# Shaping a nanobody against LexA

Target, the SOS-response repressor LexA from Roseobacteraceae: MDVDWFKKQQKIKDVTADKIAAEMGRARSAVSRIYSGEQKMSLDWARAFARALDLSLDEVLSHAGVLGEQDAKTVTPSLSDGDASPYKVHGDASNHRQLQIIEAMGGGRSGVEIWQVREPSLAFMGYMPGDAIAVDAHQSELTKAGDVVLAQIYEHSGGRARTILRRHEPPVLVAASPNPDDARTYVVDHNNVVIRGKVIASWRLQ

Starting binder, a nanobody: QVQLVESGGGLVQAEGSLRLSCLVSGDIFISSEKGWYRQAPGKQREFVARILIDGSPVYADSVRGRFTISKDNSKKTLYLQMGSLQPEDTAVYYCRLRGESLYWGQGTQVTVSS

This is the structural model for those sequences.
């Protein structure tokens, strides 16, 4: 990591470490640990730096060096509307328990992402809004009939992907929902409809 | 402006090797998931290999152990080293970048003769 370059960007853009850490819901000490090398920059942290410093993600990544493992303690909100969003870890007393569960479900492993269910698209399979899901990107091209997947729809050039949660019945993605608007099926074509990963675990805190 | 340009295709005998390259113009190479897909005549496009943003490679079962995906961030180039080629590997090979947006190259023809 080219720490001097990042500190220079902070000065040029008049951005404090507190502002960068706030993009992740963390204290400035988290940024200090990244700068000291006690923690490698994760992809989620690289996005936070890019947003706070008004830089492209590629430019941040080109100075970040080797990326660390996914930060299970940090969830970056998605701007995409859809059936799921990146999981948020709240800063209350339950935070420690949530982080322990995430770690146990493989949230620190390469290719595993934590998402939160937002819509009842698979309610008839027991996936309810508020549930957490672990999504394995390594298995995105290896899913079989009956697997639950997180997929992305790319409808417009340069537009954000829309995220959907579906059962994979190759070549289609199907809902299991009381909502008739979810009846639309999608065909996986690797272009407009792309599987992001396989759901390998889900959990609900009460 | 983003462009993906594949090269390195051609005619090769069975059991031979080729190395494909995909040169990316644009400030999205590092931040995108990078992959190779192929399409044989009369068939749907299929997954070959990809590198996740964290650098982890993933392969289709049909190519595991024979193909190696790699990248060079400084050159903004994605590679596919193809070994032990068989006639069923004959296809147009496309590179794809996926992030907030999705981009394809024009394709490069690989033909494996028996």
């Amino acid at each position: 990591m080219d720490v001097d370059w990042f500190k220079k960007q902070q000065k040029i853009k008049d951005v404090t470490a507190d502002k960068i850490a706030a993009e992740m819901g963390r204290a400035r000490s988290a940024v200090s640990r990244i700068y000291s090398g006690e923690q490698k920059m994760s992809l989620d942290w690289a996005r936070a730096f890019a947003r706070a410093l008004d830089l492209s993600l590629d430019e941040v990544l080109s100075h970040a060096g080797v990326l660390g493992e996914q930060d299970a303690k940090t969830v970056t909100p998605s701007l995409s509307d859809g059936d799921a969003s990146p999981y948020k870890v709240h800063g209350d007393a339950s935070n420690h328990r949530q982080l322990q569960i995430i770690e146990a479900m493989g949230g620190g492993r390469s290719g595993v992402e934590i998402w939160q269910v937002r819509e009842p698209s698979l309610a008839f399979m027991g996936y309810m809004p508020g549930d957490a899901i672990a999504v394995d990107a390594h298995q995105s091209e290896l899913t079989k009939a009956g697997d639950v997947v997180l997929a992305q729809i790319y409808e417009h050039s340069g537009g954000r992907a829309r995220t959907i949660l579906r059962r994979h019945e190759p070549p289609v993605l199907v809902a299991a929902s009381p909502n008739p608007d979810d009846a639309r099926t999608y065909v996986v074509d690797h272009n407009n409809v792309v599987i992001r990963g396989k759901v390998i675990a889900s959990w609900r805190l009460q | 402006q983003v462009q993906l340009v594949e090269s390195g295709g051609g005619l090769v005998q069975a059991e031979g090797s080729l190395r494909l390259s995909c040169l990316v113009s644009g400030d999205i190479f590092i931040s995108s998931e990078k992959g190779w897909y192929r399409q044989a005549p009369g068939k749907q496009r299929e997954f070959v290999a990809r590198i996740l943003i964290d650098g982890s490679p993933v392969y289709a079962d049909s190519v595991r152990g024979r193909f190696t995906i790699s990248k060079d961030n400084s050159k903004k180039t994605l590679y596919l080293q193809m070994g032990s080629l068989q006639p069923e590997d004959t296809a147009v090979y496309y590179c794809r970048l996926r992030g907030e947006s999705l981009y394809w190259g024009q394709g490069t023809q690989v033909t494996v003769s028996s």

The site includes a helical patch around LexA D58, a loop carrying LexA H138 and E141, and a surface formed by LexA Y154, H190, N191 and R196. Target residues are always identified as such; all others are the binder's. Numbering runs sequentially along each chain, without an antibody scheme.

Every structure and binding effect here is computed rather than measured. Each step mutates the running best, initially the starting binder.

## The CDR loops and the surface around LexA Y154

Does the D54→G + R98→L variant bind LexA less well than the starting binder? No, it is predicted to bind better, and becomes the running best. R98 hydrogen-bonds to LexA Q152 but sits near the target's similarly charged R196. L98 packs against that arginine and LexA Y154 and V194, while E33 gains a salt bridge to LexA R196. Relieved repulsion plausibly helps, though position 54 changes too, giving up hydrogen bonds to LexA S110 and G111.

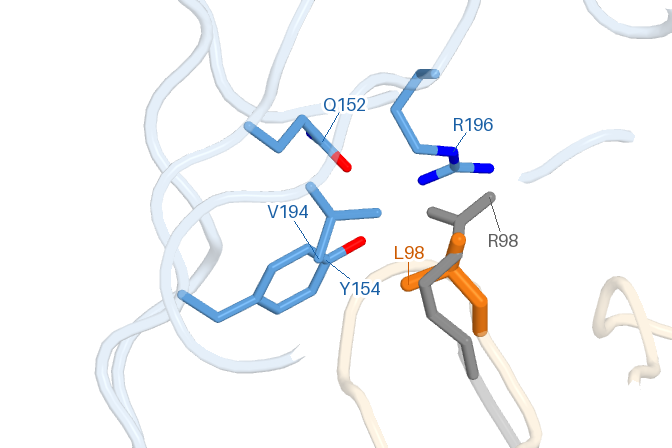
R98→L beside LexA Y154 and R196, with the old side chain gray, the new one orange and target residues blue. The close-ups each come from a single predicted structure, whose polar contacts are dashed; some don't hold up in repeat predictions, and the text doesn't count them.

Does S31→N + I53→G compromise recognition of the target? Yes, predicted recognition suffers badly, and the pair is dropped. S31 and I53 only graze LexA, and their replacements make no lasting contact. The binder shifts, and I30 stops packing against LexA D58, so these lightly engaged residues may help position the loops.

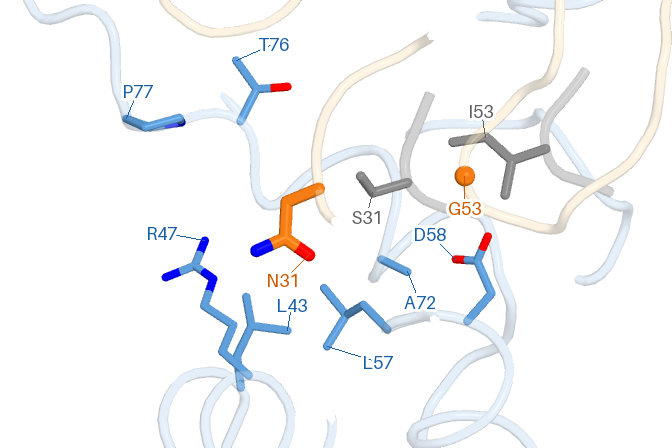
S31→N + I53→G near LexA L43, D58 and P77.

Is R96→Y + L102→V worth making? Probably not; binding is predicted to fall steeply. In the running best, R96 hydrogen-bonds to the backbone of LexA H190, and L102 rests against LexA Y154, H156 and N191. The variant cannot be placed reliably, leaving no new contacts to interpret.

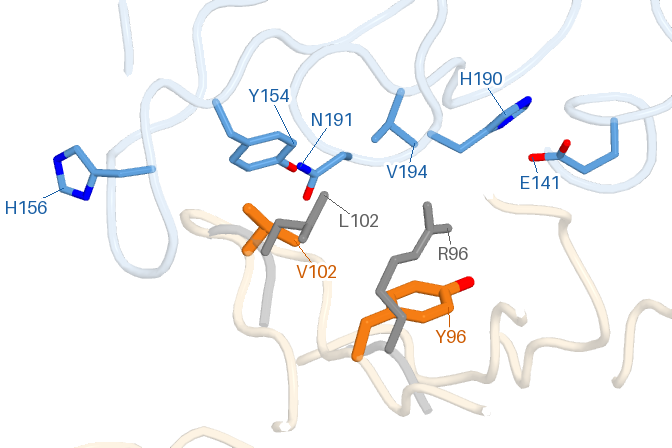
R96→Y + L102→V among LexA E141, Y154, H190 and N191.

Does S56→I + L102→V weaken binding relative to the running best? No, modelled binding improves, and both mutations are kept. The binder's S56 only brushes LexA H138, whereas isoleucine packs against it. V102 retains LexA Y154 and N191 but loses the target's H156. Added nonpolar contact at position 56 may help, although neither mutation is tested alone.

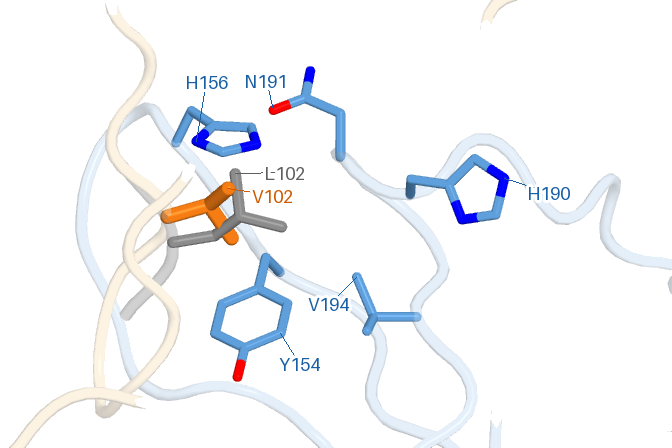
L102→V beside LexA Y154, H156 and N191.

## The helical patch and neighbouring loops

Does F29→Y + L52→M compromise recognition? No, predicted recognition is about the same, and the running best stands. Y29 keeps the hydrogen bond to LexA D58, which comes from the binder's backbone. Methionine, nonpolar like leucine, lies against LexA H138 as L52 does.

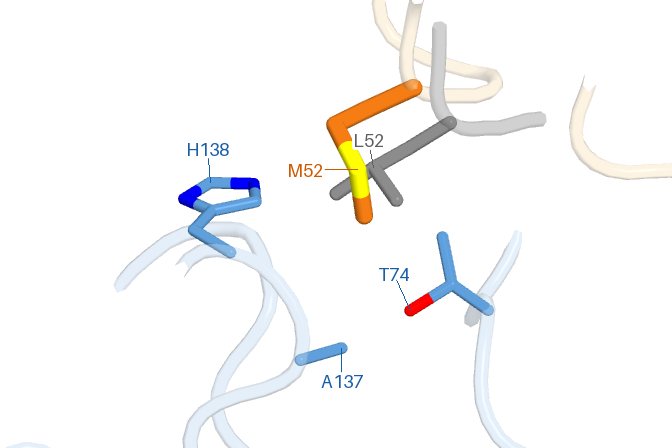
L52→M near LexA A137 and H138.

Would F29→L + E33→D be worthwhile? Probably not; a large loss of binding is predicted, with no dependable bound arrangement. Beforehand, the F29 backbone bonds to LexA D58 and E33 pairs with LexA R196. Aspartate keeps the charge but may be too short for that salt bridge, though the mutation at 29 could also matter.

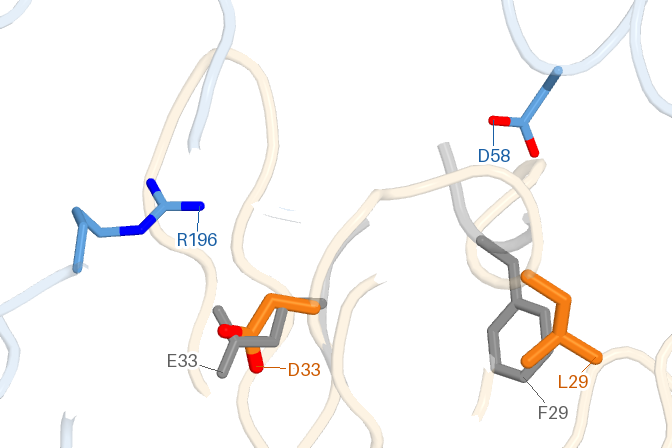
F29→L + E33→D laid onto the earlier pose, with LexA D58 and R196.

Does the R96→Y + E100→Y variant bind less well than the running best? Yes, far less well in the prediction, and its placement is uncertain. The mutations replace an arginine bonded to the LexA H190 backbone and a glutamate resting on LexA L79. Tyrosine at 96 has now fared badly with different partners, suggesting that the arginine matters.

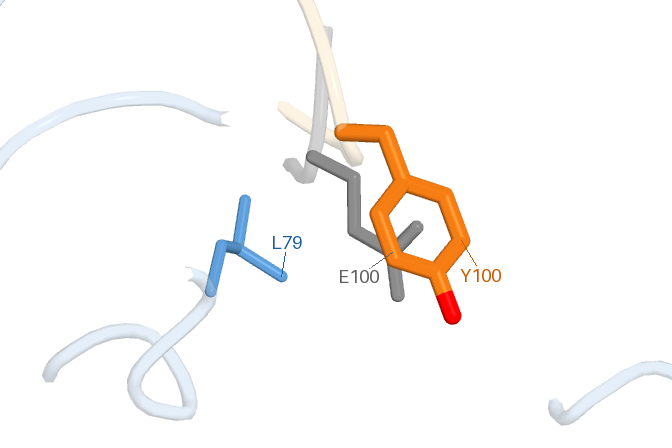
E100→Y overlaid on the earlier pose, beside LexA L79.

Does D27→Y + G54→A impair recognition? Yes, computed recognition declines. Y27 removes a negative charge near LexA D58 and E59 and packs against LexA D58 and L61, while A54 merely skims LexA S110. However, the binder moves, and F29 and I30 lose their backbone hydrogen bonds to LexA D58. That loss may outweigh the backbone bond Y27 gains there.

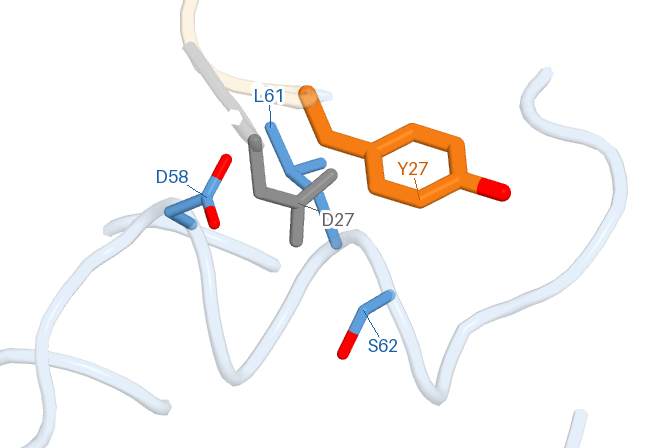
D27→Y near LexA D58, L61 and S62, with the old binder laid onto the new pose.

Is I53→V + G99→Y worth making? Probably, yes. A gain in binding is predicted, and both mutations carry forward. Position 53 trades LexA T74 for LexA A72 and T76. Position 99 gives up a backbone bond to LexA Y154, but tyrosine hydrogen-bonds to LexA R47 and packs against LexA P77. A ring with a polar tip seems suited to this mixed surface, though valine may share the credit.

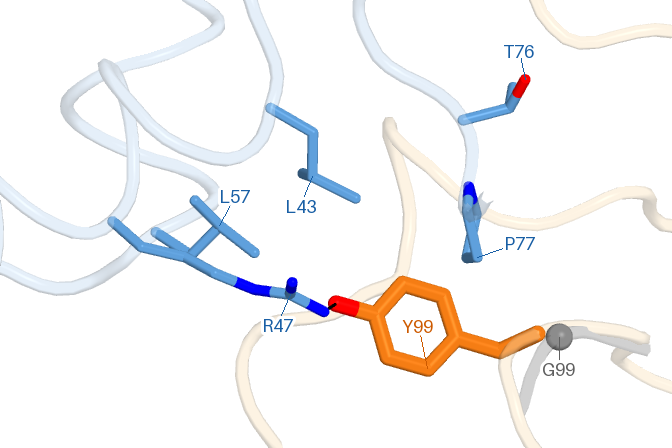
G99→Y beside LexA R47 and P77.

## CDR2 and the contacts around it

Does G54→P + L98→S weaken binding relative to the running best? Yes, predicted binding is much weaker, and no trustworthy pose emerges. G54 lies lightly against LexA L67, G68, E69 and A72, while L98 covers LexA Y154 and R196. Proline may strain the loop, and small, polar serine probably cannot replace leucine's packing.

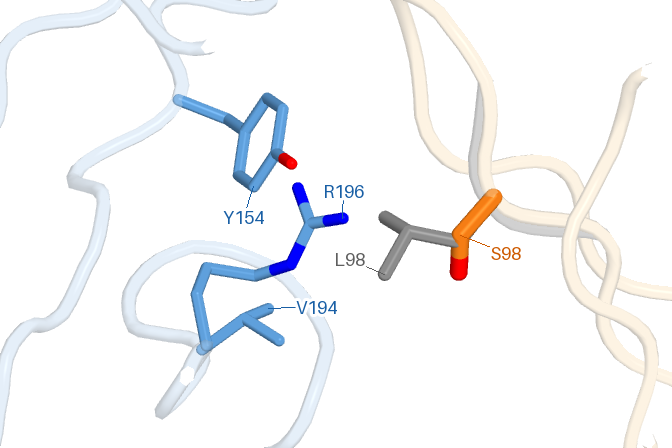
L98→S superimposed on the earlier pose, with LexA Y154, V194 and R196.

Does I56→Y + S101→R compromise recognition? Yes, recognition is predicted to worsen. I56 now packs against LexA E69, whereas tyrosine meets LexA H138. Position 101 only grazes LexA Y154 with either side chain. Elsewhere, D27 loses its backbone bond to LexA D58 and V53 its packing against LexA A72, which may explain the decline.

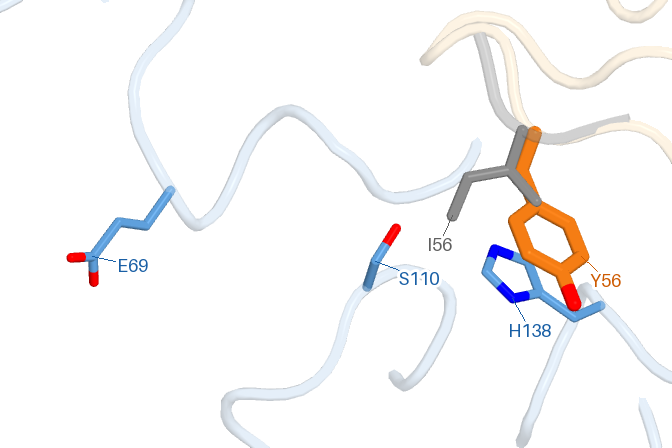
I56→Y near LexA E69, S110 and H138.

Would L98→D + Y99→K pay off? Probably not; computed binding drops sharply, with no reliable placement. Aspartate might seem a natural partner for LexA R196, but it replaces leucine's nonpolar contact with that residue and LexA Y154. Lysine would bring positive charge toward LexA R47, where Y99 makes a hydrogen bond. Either could be costly.

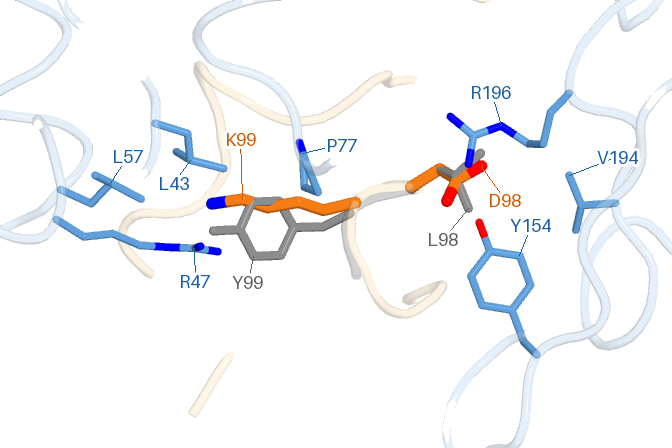
L98→D + Y99→K laid onto the earlier pose, with LexA R47, P77, Y154 and R196.

Does the I30→V + L52→F variant bind less well than the running best? Yes, it is expected to. I30 bonds through its backbone to LexA D58 and nestles against LexA D58, L61 and S62; the shorter valine holds no persistent contact. F52 keeps LexA H138 and adds LexA A137, apparently without making up the difference.

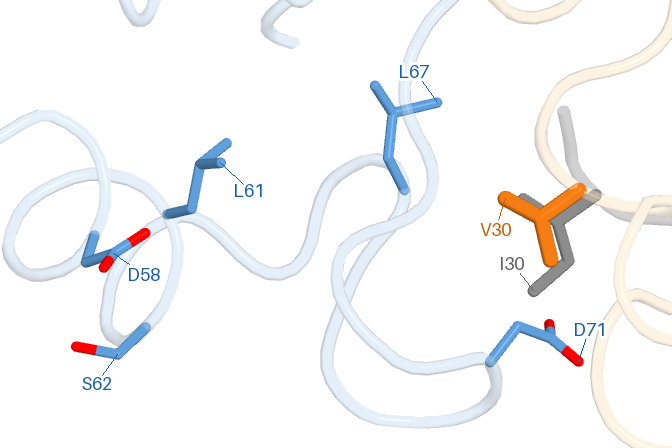
I30→V beside LexA D58, L61 and S62.

Does E33→W + G54→R impair recognition? Yes, severely in the model, which finds no convincing pose. Tryptophan cannot reproduce the salt bridge from E33 to LexA R196. Arginine also adds bulk where G54 sits close to LexA G68 and E69, so lost charge pairing and crowding are both plausible causes.

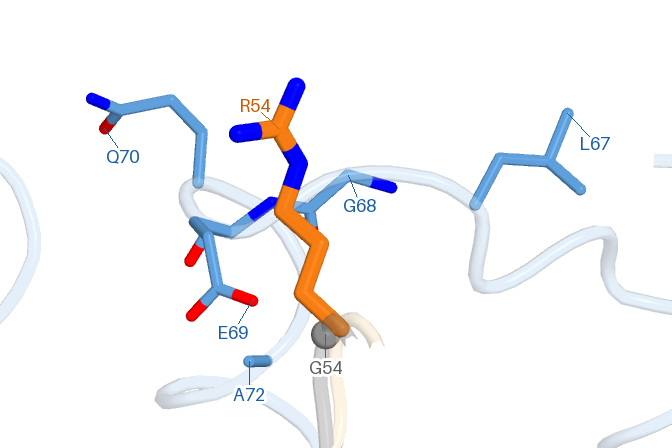
G54→R overlaid on the earlier pose, near LexA G68, E69 and A72.

Is G54→R + Y59→M worth making? Probably not; predicted binding falls a long way. R54 packs against LexA E69 and A72, which glycine only brushes, while I56 moves from LexA E69 to LexA H138. Position 59 stays in marginal contact with LexA L142. These changes do not explain so large a loss.

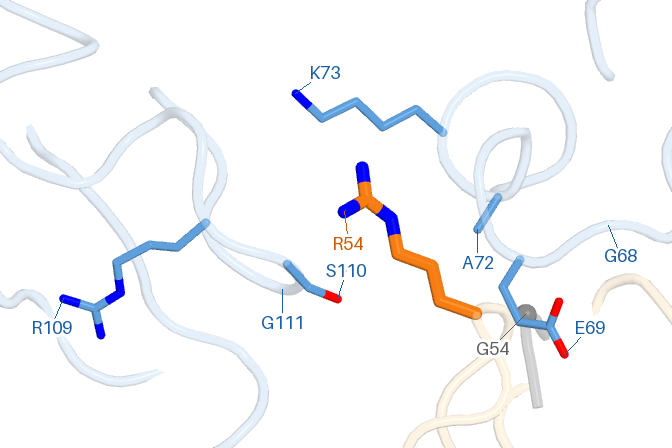
G54→R among LexA E69, A72 and S110.

Does V53→L + I56→S weaken binding relative to the running best? Yes, modelled binding is weaker. Leucine reaches LexA L43 and L67 in place of LexA A72 and T76. Serine gives up isoleucine's packing against LexA E69 and scarcely meets LexA H138. This fits a preference for isoleucine at 56, without isolating it.

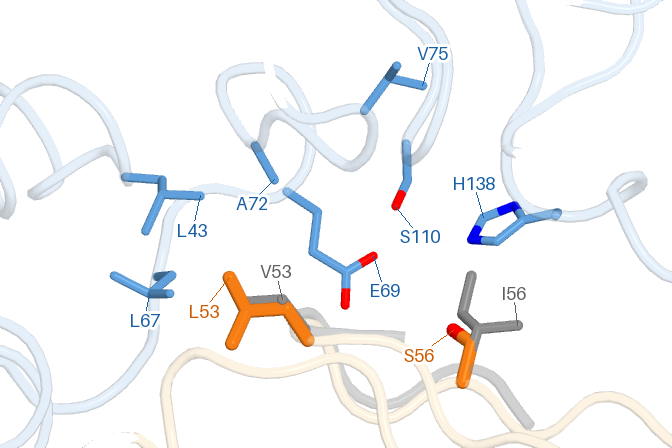
V53→L + I56→S near LexA L43, L67, E69, A72 and H138.

## CDR1 and LexA D58

Does D27→Q + R96→M compromise recognition? Yes, predicted recognition is far poorer, and the binder's position is unresolved. In the running best, D27 touches LexA L57 and bonds backbone to backbone with LexA D58. R96 forms a salt bridge with LexA E141 and a hydrogen bond to the LexA H190 backbone. Methionine's side chain can supply neither, again suggesting a need for arginine.

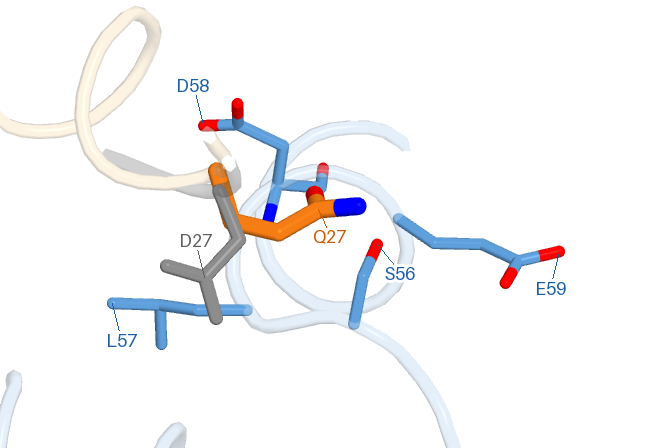
D27→Q laid onto the earlier pose, with LexA S56, L57, D58 and E59.

Would F29→V + I30→K be worthwhile? Probably not; binding is predicted to fall heavily. The backbone bonds from F29 and I30 to LexA D58 disappear, and neither replacement stays in contact. The binder shifts, and D27 loses its hold too. Lysine might be expected to suit the target's aspartate, but isoleucine's nonpolar fit appears more useful here.

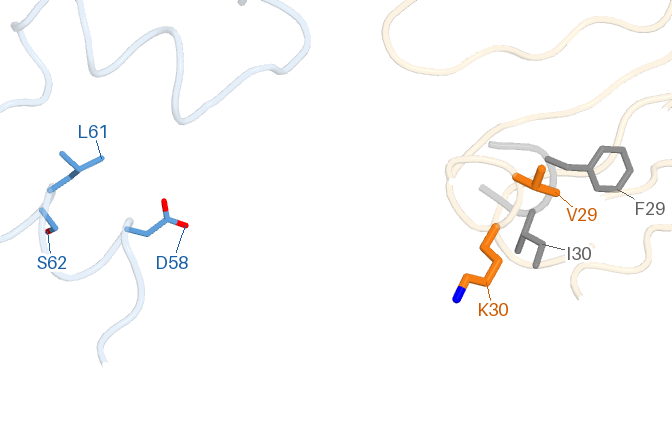
F29→V + I30→K beside LexA D58, L61 and S62.

## The whole interface

The overall best design carries I53→V + D54→G + S56→I + R98→L + G99→Y + L102→V. It is predicted to bind far better than the starting binder, with a confidently modelled interface.

Its sequence: QVQLVESGGGLVQAEGSLRLSCLVSGDIFISSEKGWYRQAPGKQREFVARILVGGIPVYADSVRGRFTISKDNSKKTLYLQMGSLQPEDTAVYYCRLLYESVYWGQGTQVTVSS

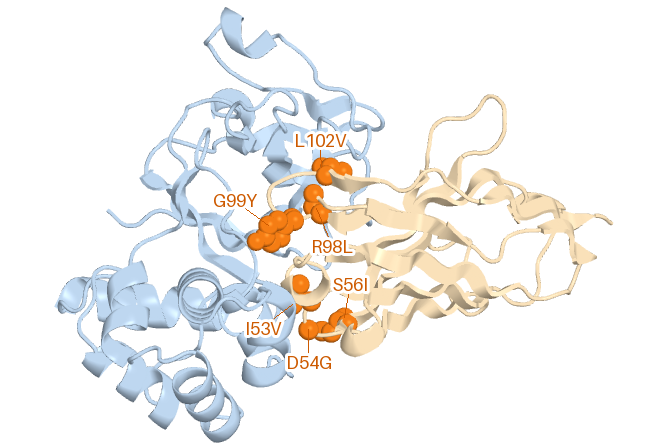
The final complex, with LexA pale blue, the binder pale orange and side chains that differ from the start as orange spheres.

Because the mutations come in pairs, preferences at single positions remain inferences. At the helical patch, the predictions favor a CDR1 whose backbone at 27, 29 and 30 hydrogen-bonds to LexA D58, with isoleucine at 30 lying against the helix. They also favor complementary charges: E33 opposite LexA R196, and R96 opposite LexA E141.

In CDR3, they favor nonpolar L98 and V102 against LexA Y154, and tyrosine at 99 between LexA R47 and P77. In CDR2, they favor compact valine at 53, glycine at 54 and isoleucine at 56. Y37, F47, R50 and W104 support the modelled interface around LexA E141 and H190, but are never varied.

The predictions argue against replacing R96 or E33, putting a charged or small polar residue at 98, adding bulk or rigidity at 54, and shortening or charging the side chain at 30.